The target was a 3-hydroxymyristoyl/3-hydroxydecanoyl-(acyl carrier protein) dehydratase from Hyphomicrobiales. Its binding site combined an exposed strand with a neighbouring, largely hydrophobic surface of helices and loops.

Target sequence: MTMEIMRASSAPVDIAGQIFQYDYFTDHFRDETFSFREFLIDAESVSCIVDLDSYEPTNVSLLLLDRILQSLGFAVSAYILQQQGRQFKFLFIKGIRWNFAGPIRPGRPVRLQSTYDMQFLSPRKAVCTFDGTVNDGKAAFNVAIEIFSPHEAPWDIETSPIPASN

Starting minibinder, 82 residues: DDEEDEDEEELRSSSRTIHANYGDMNLTIQIDSSDGDITRVKIRFSSDSEDLEFEAEDDEEELERALWEVFNLFLSQLLDLD

A model of the two together, with the target as the first chain:
Amino acid sequence: MTMEIMRASSAPVDIAGQIFQYDYFTDHFRDETFSFREFLIDAESVSCIVDLDSYEPTNVSLLLLDRILQSLGFAVSAYILQQQGRQFKFLFIKGIRWNFAGPIRPGRPVRLQSTYDMQFLSPRKAVCTFDGTVNDGKAAFNVAIEIFSPHEAPWDIETSPIPASN
Amino acid sequence: DDEEDEDEEELRSSSRTIHANYGDMNLTIQIDSSDGDITRVKIRFSSDSEDLEFEAEDDEEELERALWEVFNLFLSQLLDLD
Repeated sequence: MTMEIMRASSAPVDIAGQIFQYDYFTDHFRDETFSFREFLIDAESVSCIVDLDSYEPTNVSLLLLDRILQSLGFAVSAYILQQQGRQFKFLFIKGIRWNFAGPIRPGRPVRLQSTYDMQFLSPRKAVCTFDGTVNDGKAAFNVAIEIFSPHEAPWDIETSPIPASN
Repeated sequence: DDEEDEDEEELRSSSRTIHANYGDMNLTIQIDSSDGDITRVKIRFSSDSEDLEFEAEDDEEELERALWEVFNLFLSQLLDLD
């Protein structure tokens, strides 16, 4: 049974505000903005459309794309934990990898599609990995998010989050 | 349980890497931080025609400038492949 979330007023919206607090470059780089729409999350995948305003007129900057991926990774990771009734204290970007087949053009929406896999390594540590594409393969990305529970509320984990029937 | 968890303290001093490649161009950015503040940035850009390294520490304006200049170089190479 696949679960989809279409509400914009839940914890993912609150975490989007927190994501700007964790994006080291948000206050230091040009007036570039973005917003998500048509956000769809199921058991192993996420997709969305990003509307953006890029400082560079011919290409969407790598820094803007990185900010978009950080927001996506944090929002989805937080949402998944919320659906499981689990709290978190810290979310960190471990790394971002891009492979470009061509430039991503400004002035039109950017479509993201990704699979995700959250693995609980201990009652206090999880890693959520994303493997996805932009605009049907104009770029491919990998993101790893490290997540930590509050010290006083470790997670009660019993099984792998990945179904055997995959 | 009164003690700070070493895992939590280790994560407050963290490092992340951004890799990007396009054709023969490769960009690597390593960002080190402490308690949410960027403390060091190391940048490597390479292509068939260019091989640049830059590193900055403890100067937020120089760190930001270095990142901005490398991204502009990377962007100009992408435009040439258009």

The binder's first strand paired with the backbone of target I96, W98 and F100. Its first helix lay near target F90 and F148, while its second covered F25, F29, L62 and L63. All structures and effects on binding were computed, and none was measured. Each round mutated the reference, meaning the best design up to that point.

## Round 1: N21V

Binder N21, in the first strand, paired with the backbone of target W98 and F100, and both touched and hydrogen-bonded to N99. N21V left predicted binding about the same and was not kept. Valine gave up N99 but preserved the pairing, suggesting that the backbone mattered more here than the side chain.

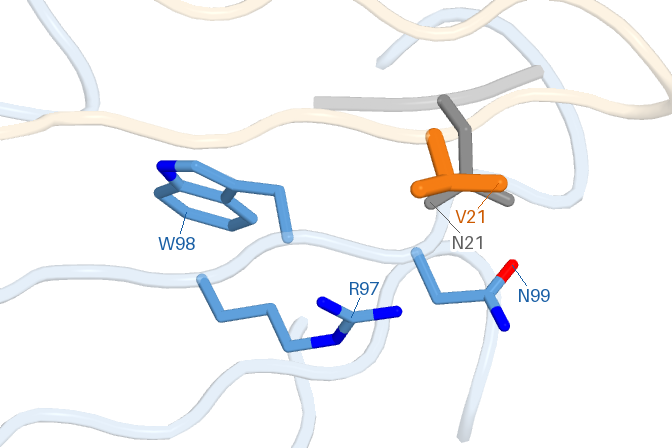
N21V beside target R97, W98 and N99, with the old side chain gray, the new one orange and target residues blue. Throughout, dashed lines are the polar contacts of just the one model drawn; only those that persist from model to model count as bonds in the text.

## Round 2: R16L

In the same strand, R16 lay against target Y24 and I93 and hydrogen-bonded to Q70. R16L brought a predicted gain and became the reference. The pose shifted, and leucine settled against target F25, I93, K94 and G95. A compact hydrophobic side chain probably suited this largely nonpolar patch better than a long, charged one.

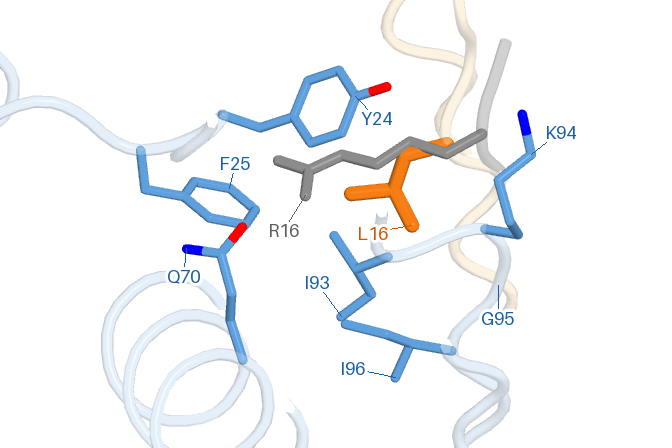
R16L among target Y24, F25, Q70 and I93.

## Round 3: E60T

E60, in the binder's second helix, only grazed target H28. With E60T the prediction hardly moved, and the reference stood. Threonine found no lasting contact, as might be expected at the rim of an interface.

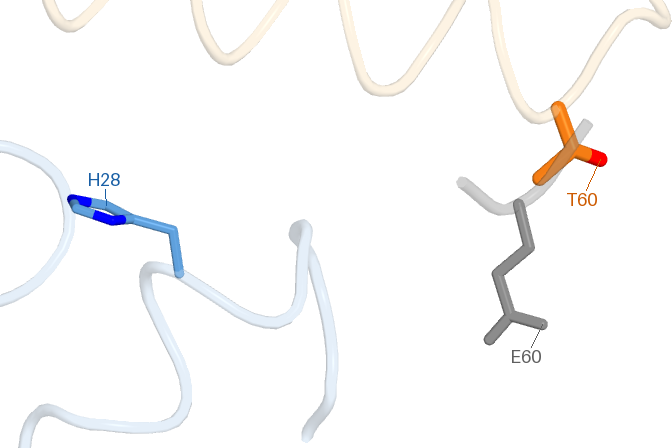
E60T near target H28.

## Round 4: H19Y and L81S

First-strand H19 paired with target I96 and W98, and rested against R97 with a hydrogen bond to it. Second-helix L81 had no stable partner. Together, H19Y and L81S were neutral in the prediction and were dropped. Tyrosine kept the pairing and packing without the R97 hydrogen bond, which therefore seemed dispensable, and serine stayed off the target.

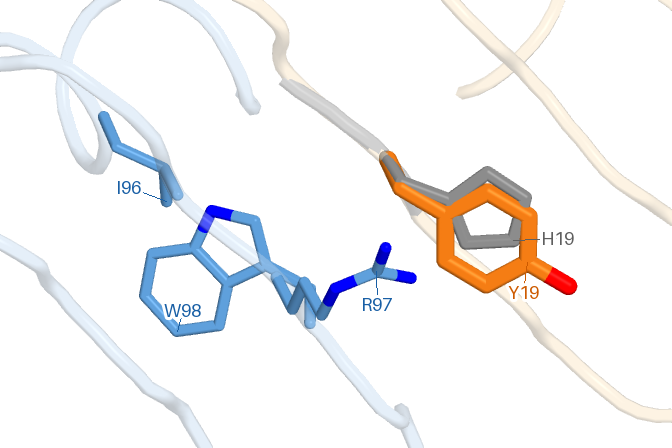
H19Y alongside target I96, R97 and W98.

## Round 5: E4D and L16G

E4D shortened a first-helix residue that brushed target H151, and L16G removed the side chain lying on F25, I93, K94 and G95. The predicted loss was large, so the reference held. Aspartate leaned on H151, but glycine only skimmed I93 and K94, and the binder shifted. Lost packing and a more flexible strand were the likely causes, though neither mutation was tested alone.

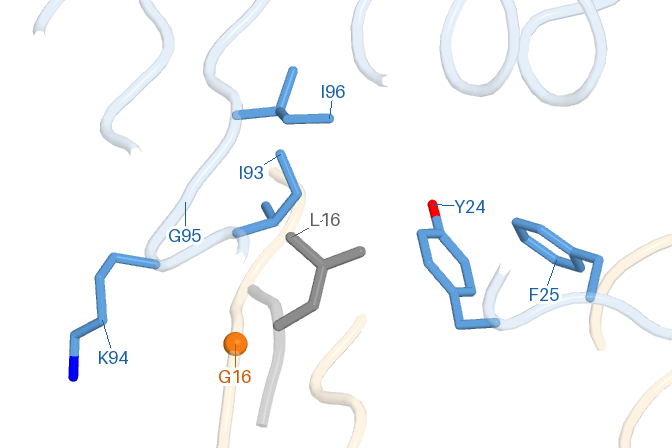
L16G with target F25, I93, K94 and G95.

## Round 6: L16M

L16M put a flexible, unbranched side chain in place of the leucine on that same patch. It gave a predicted loss and was discarded. In a shifted pose, methionine retained only target I93. Hydrophobicity alone was apparently insufficient, and leucine's branched shape may have fitted more closely.

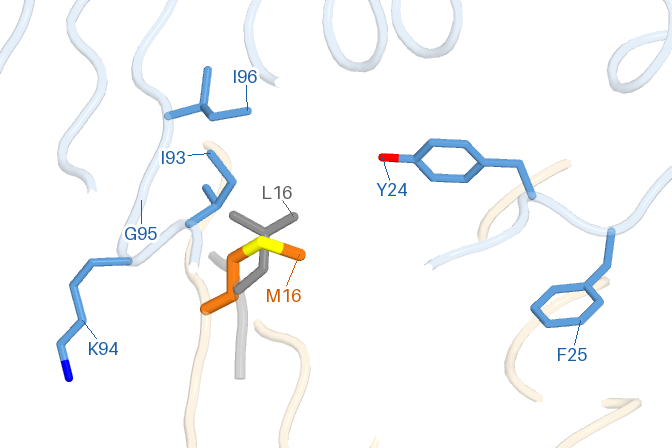
L16M with target F25, I93, K94 and G95.

## Round 7: L11F and E64K

First-helix L11 rested on target F90, and second-helix E64 on H28. Neither a predicted gain nor a loss followed from L11F with E64K, and the reference remained. Phenylalanine had no persistent contact and lysine only brushed target F29, so the original contacts probably contributed little in this pose.

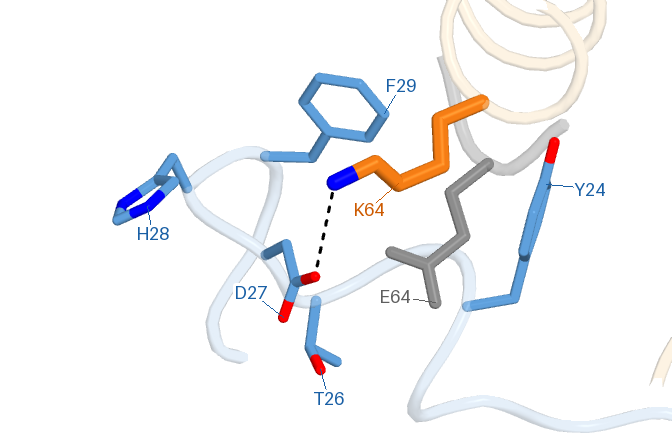
E64K near target T26, H28 and F29.

## Round 8: S14F and A20F

S14F and A20F enlarged two first-strand residues: the serine touched target F92, and the alanine touched L62 and W98. The pair was set aside after a predicted loss. Binder F14 added target I93, and binder F20 added D66 and F100, yet the pose moved and both helices lost contacts. One ring may have crowded the interface, or binder F20 may have covered the charged D66 without offering a hydrogen bond.

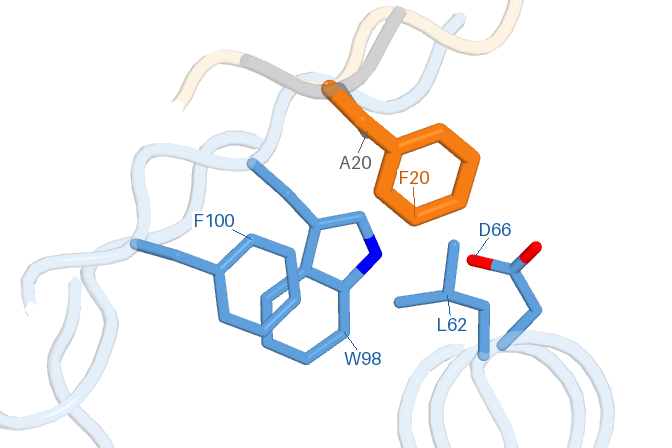
A20F among target L62, D66, W98 and F100.

## Round 9: A20Y and G36L

A20Y replaced the same alanine on target L62 and W98, while G36L altered a loop residue in faint contact with Q21. A predicted gain made this the new reference. Tyrosine reached the same residues as phenylalanine had, but also hydrogen-bonded to target D66, and leucine met target F20. The hydroxyl plausibly made a ring acceptable beside the acid, although the loop contact could share the credit.

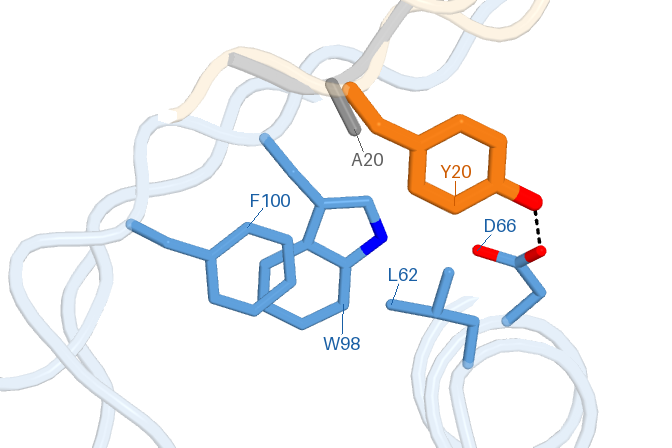
A20Y among target L62, D66, W98 and F100.

## Round 10: L16W, F71V and L79S

Binder L16 now lay on target Y24, I93, K94 and G95. In the second helix, F71 covered target L62 and L63, and L79 met N59 and P103. Combining L16W, F71V and L79S produced a predicted loss, and none was retained. Tryptophan held only I93 and K94, valine held only L62, and serine traded packing for a hydrogen bond to N59. Poorer packing at any of these positions could have been responsible.

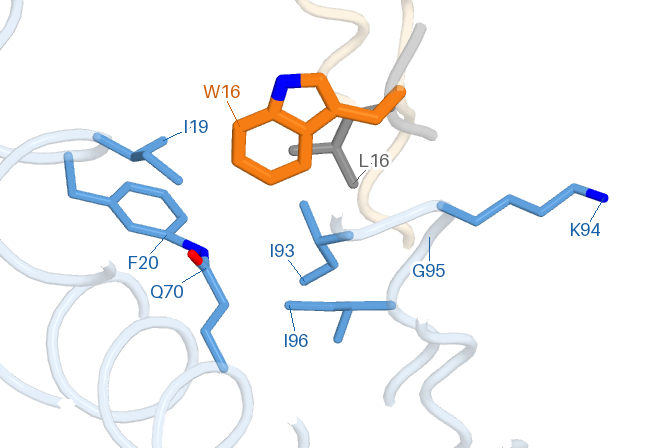
L16W near target F20, I93, K94 and G95.

## Round 11: T17I, Y22R and L67I

In the first strand, T17 paired with the backbone of target K94 and I96, and Y22 lay over F100 and A101. Second-helix L67 had no regular contact. T17I, Y22R and L67I led to a large predicted loss and were rejected. The binder could no longer be placed reliably, so contacts could not explain the result. Putting a charge where a ring had covered nonpolar residues was one possible cause.

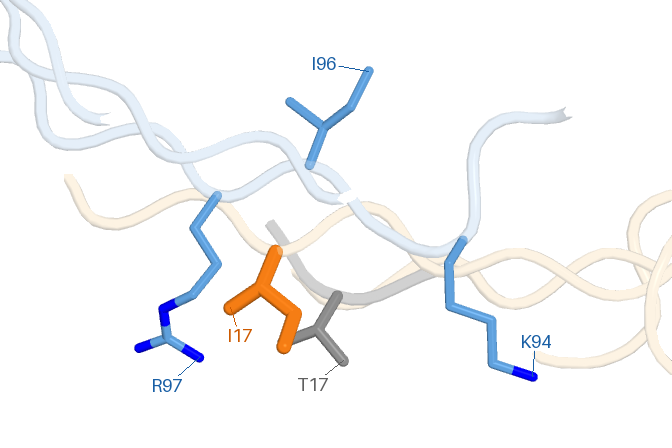
T17I with target K94, I96 and R97.

## Round 12: D7N, L16F and F74I

First-helix D7 touched target H151 and hydrogen-bonded to its backbone, close to the like-charged E152. Binder L16 occupied its patch around I93, and second-helix F74 spanned target L62 and F100. The reference stayed, as D7N, L16F and F74I caused a large predicted loss. Asparagine moved to target F148 and S149, phenylalanine lost Y24, and binder positions 20, 74 and 78 all lost F100. Uncovering F100 may have been costly, but the mutations were not separated.

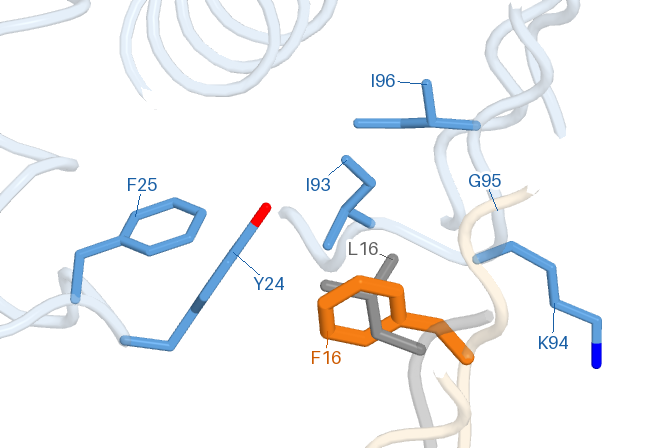
L16F with target Y24, I93, K94 and G95.

## Round 13: L11Y, Y22F and E64P

Binder L11 contacted target F20, F90 and F92, Y22 covered F100 and A101, and E64 grazed H28. Predicted binding was essentially unchanged by L11Y, Y22F and E64P, which were not adopted. Y11 exchanged target F20 for F148, F22 kept both partners, and proline made no stable contact. The hydroxyl at position 22 thus appeared unnecessary.

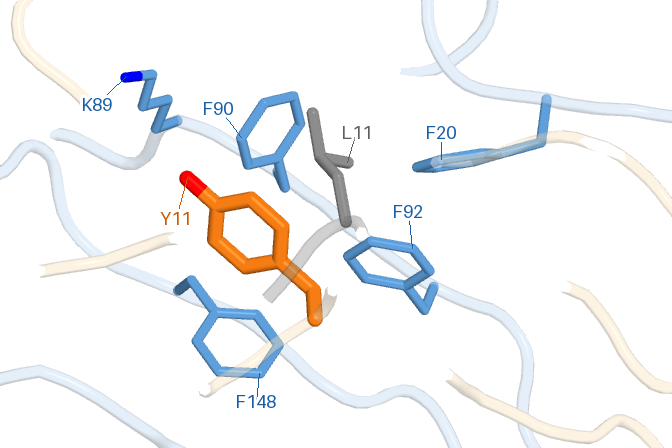
L11Y among target F20, F90, F92 and F148.

## Round 14: S14G, F71Y and L79D

Binder S14 lightly touched target Y24, F71 sat on L62 and L63, and L79 on N59 and P103. S14G, F71Y and L79D registered a predicted loss, leaving the reference in place. Glycine had no contact, tyrosine kept its packing and hydrogen-bonded to target D66, and aspartate formed a salt bridge with R105. These polar additions perhaps failed to repay the lost leucine packing or a looser strand.

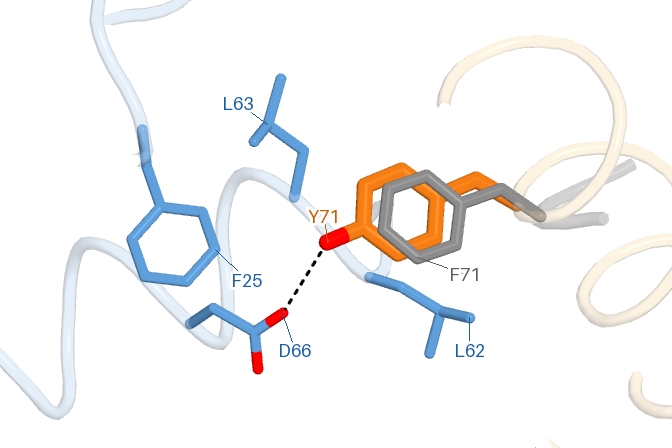
F71Y beside target L62, L63 and D66.

## Round 15: D2N, I38E and L78V

First-helix D2 had no steady partner, third-strand I38 touched target Y24, and second-helix L78 lay across F100, G102 and P103. A predicted loss ruled out the combination of D2N, I38E and L78V. The pose shifted, and none of the new residues held a contact. Losing one or both hydrophobic contacts was the simplest explanation.

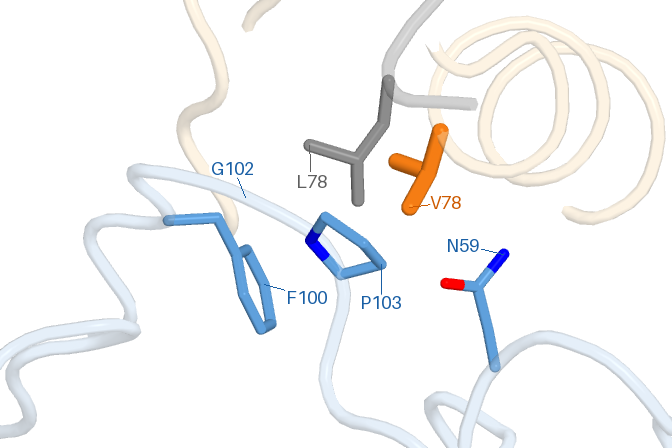
L78V near target F100, G102 and P103.

## Round 16: N21A and I38R

N21A trimmed the strand residue bonded to target W98, N99 and F100, and I38R replaced the isoleucine on Y24. The design came out level with the reference in the prediction and was not carried forward. Alanine kept the backbone pairing and still touched N99, while arginine lost Y24. This tolerance at position 38 pointed toward L78V as the likelier liability in round 15.

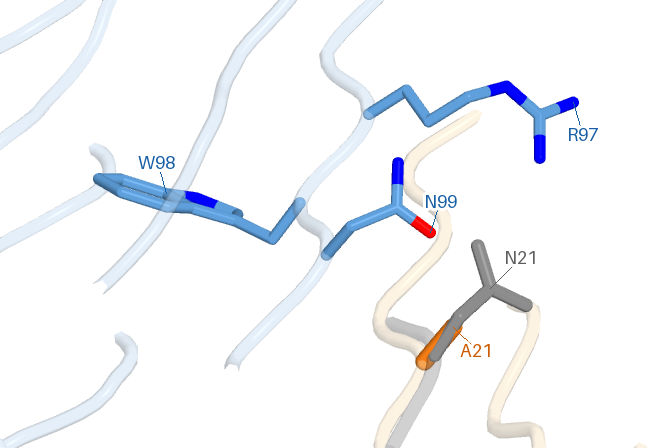
N21A beside target R97, W98 and N99.

## Round 17: D7E, S14N and W68Y

Binder D7 sat against target H151 near E152, S14 skimmed Y24, and second-helix W68 rested on F29. D7E, S14N and W68Y delivered a predicted gain and entered the reference. Glutamate formed salt bridges with target K89 and R124 and lay against F90 and F148. Asparagine met F92, tyrosine kept F29, and binder E10 gained a salt bridge to K94. The longer acid probably reached the basic patch more easily, though its contribution was not isolated.

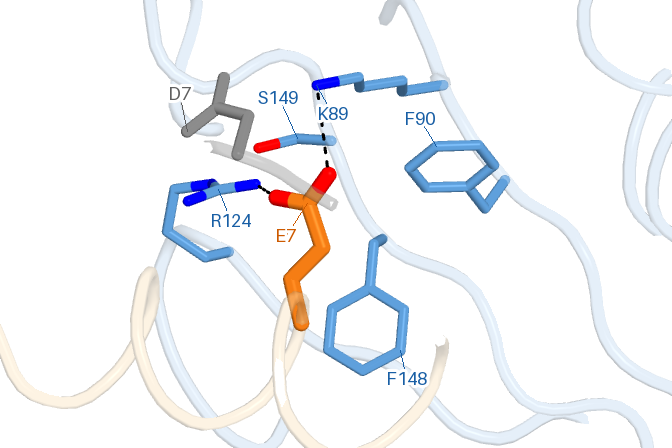
D7E near target K89, F90, R124 and F148, with the old binder laid onto the new pose.

## Round 18: L78E

L78E placed an acid where leucine covered target F100, G102 and P103. The result was a predicted loss, and leucine stayed. Glutamate made no lasting contact, while binder F74 lost target F100 and binder L79 lost N59. The leucine seemed to help seat this end of the helix on a surface poorly suited to charge.

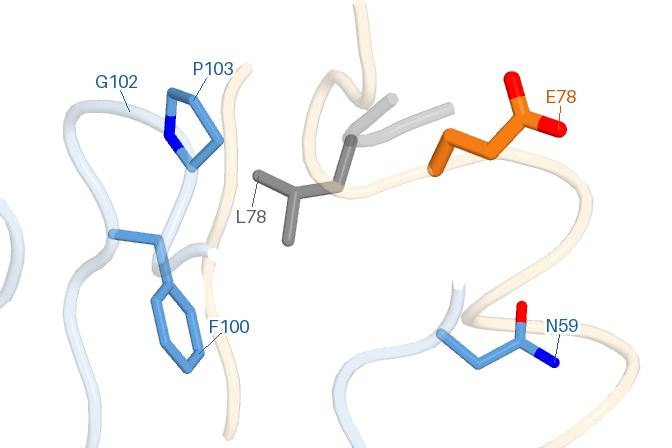
L78E near target N59, F100, G102 and P103.

## The best design and what the target favored

The round 17 design was the best overall, a large predicted gain over the start. It carried D7E, S14N, R16L, A20Y, G36L and W68Y.

Final sequence: DDEEDEEEEELRSNSLTIHYNYGDMNLTIQIDSSDLDITRVKIRFSSDSEDLEFEAEDDEEELERALYEVFNLFLSQLLDLD

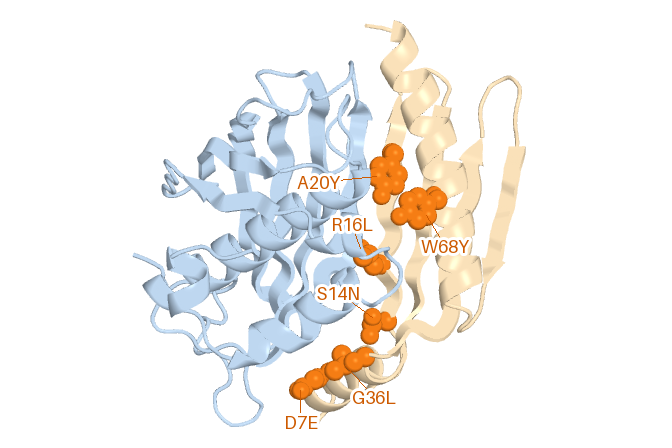
The final complex, with the target pale blue, the binder pale orange and side chains that differ from the start as orange spheres.

The predictions favored a binder strand whose positions 17, 19 and 21 paired with the target backbone from K94 to F100, with some freedom of side chain at 19 and 21. Position 16 did best as leucine: arginine and methionine were poorer in direct comparisons, and glycine, phenylalanine and tryptophan appeared only in losing combinations. Tyrosine at 20, able to hydrogen-bond to target D66, was favored together with leucine at 36. An aromatic ring at 22 appeared worth keeping.

On the second helix, the predictions favored large hydrophobic residues at 71, 74, 78 and 79, covering the surface around target L62 and F100, with the clearest evidence for L78. On the first helix, the best design set glutamates at 7 and 10 against target K89, R124 and K94. Binder positions 11, 60, 64 and 81 tolerated the substitutions tried. The changes to avoid were shrinking or charging the second helix's main hydrophobic contacts and, more tentatively, placing a ring with no hydrogen-bond donor against target D66.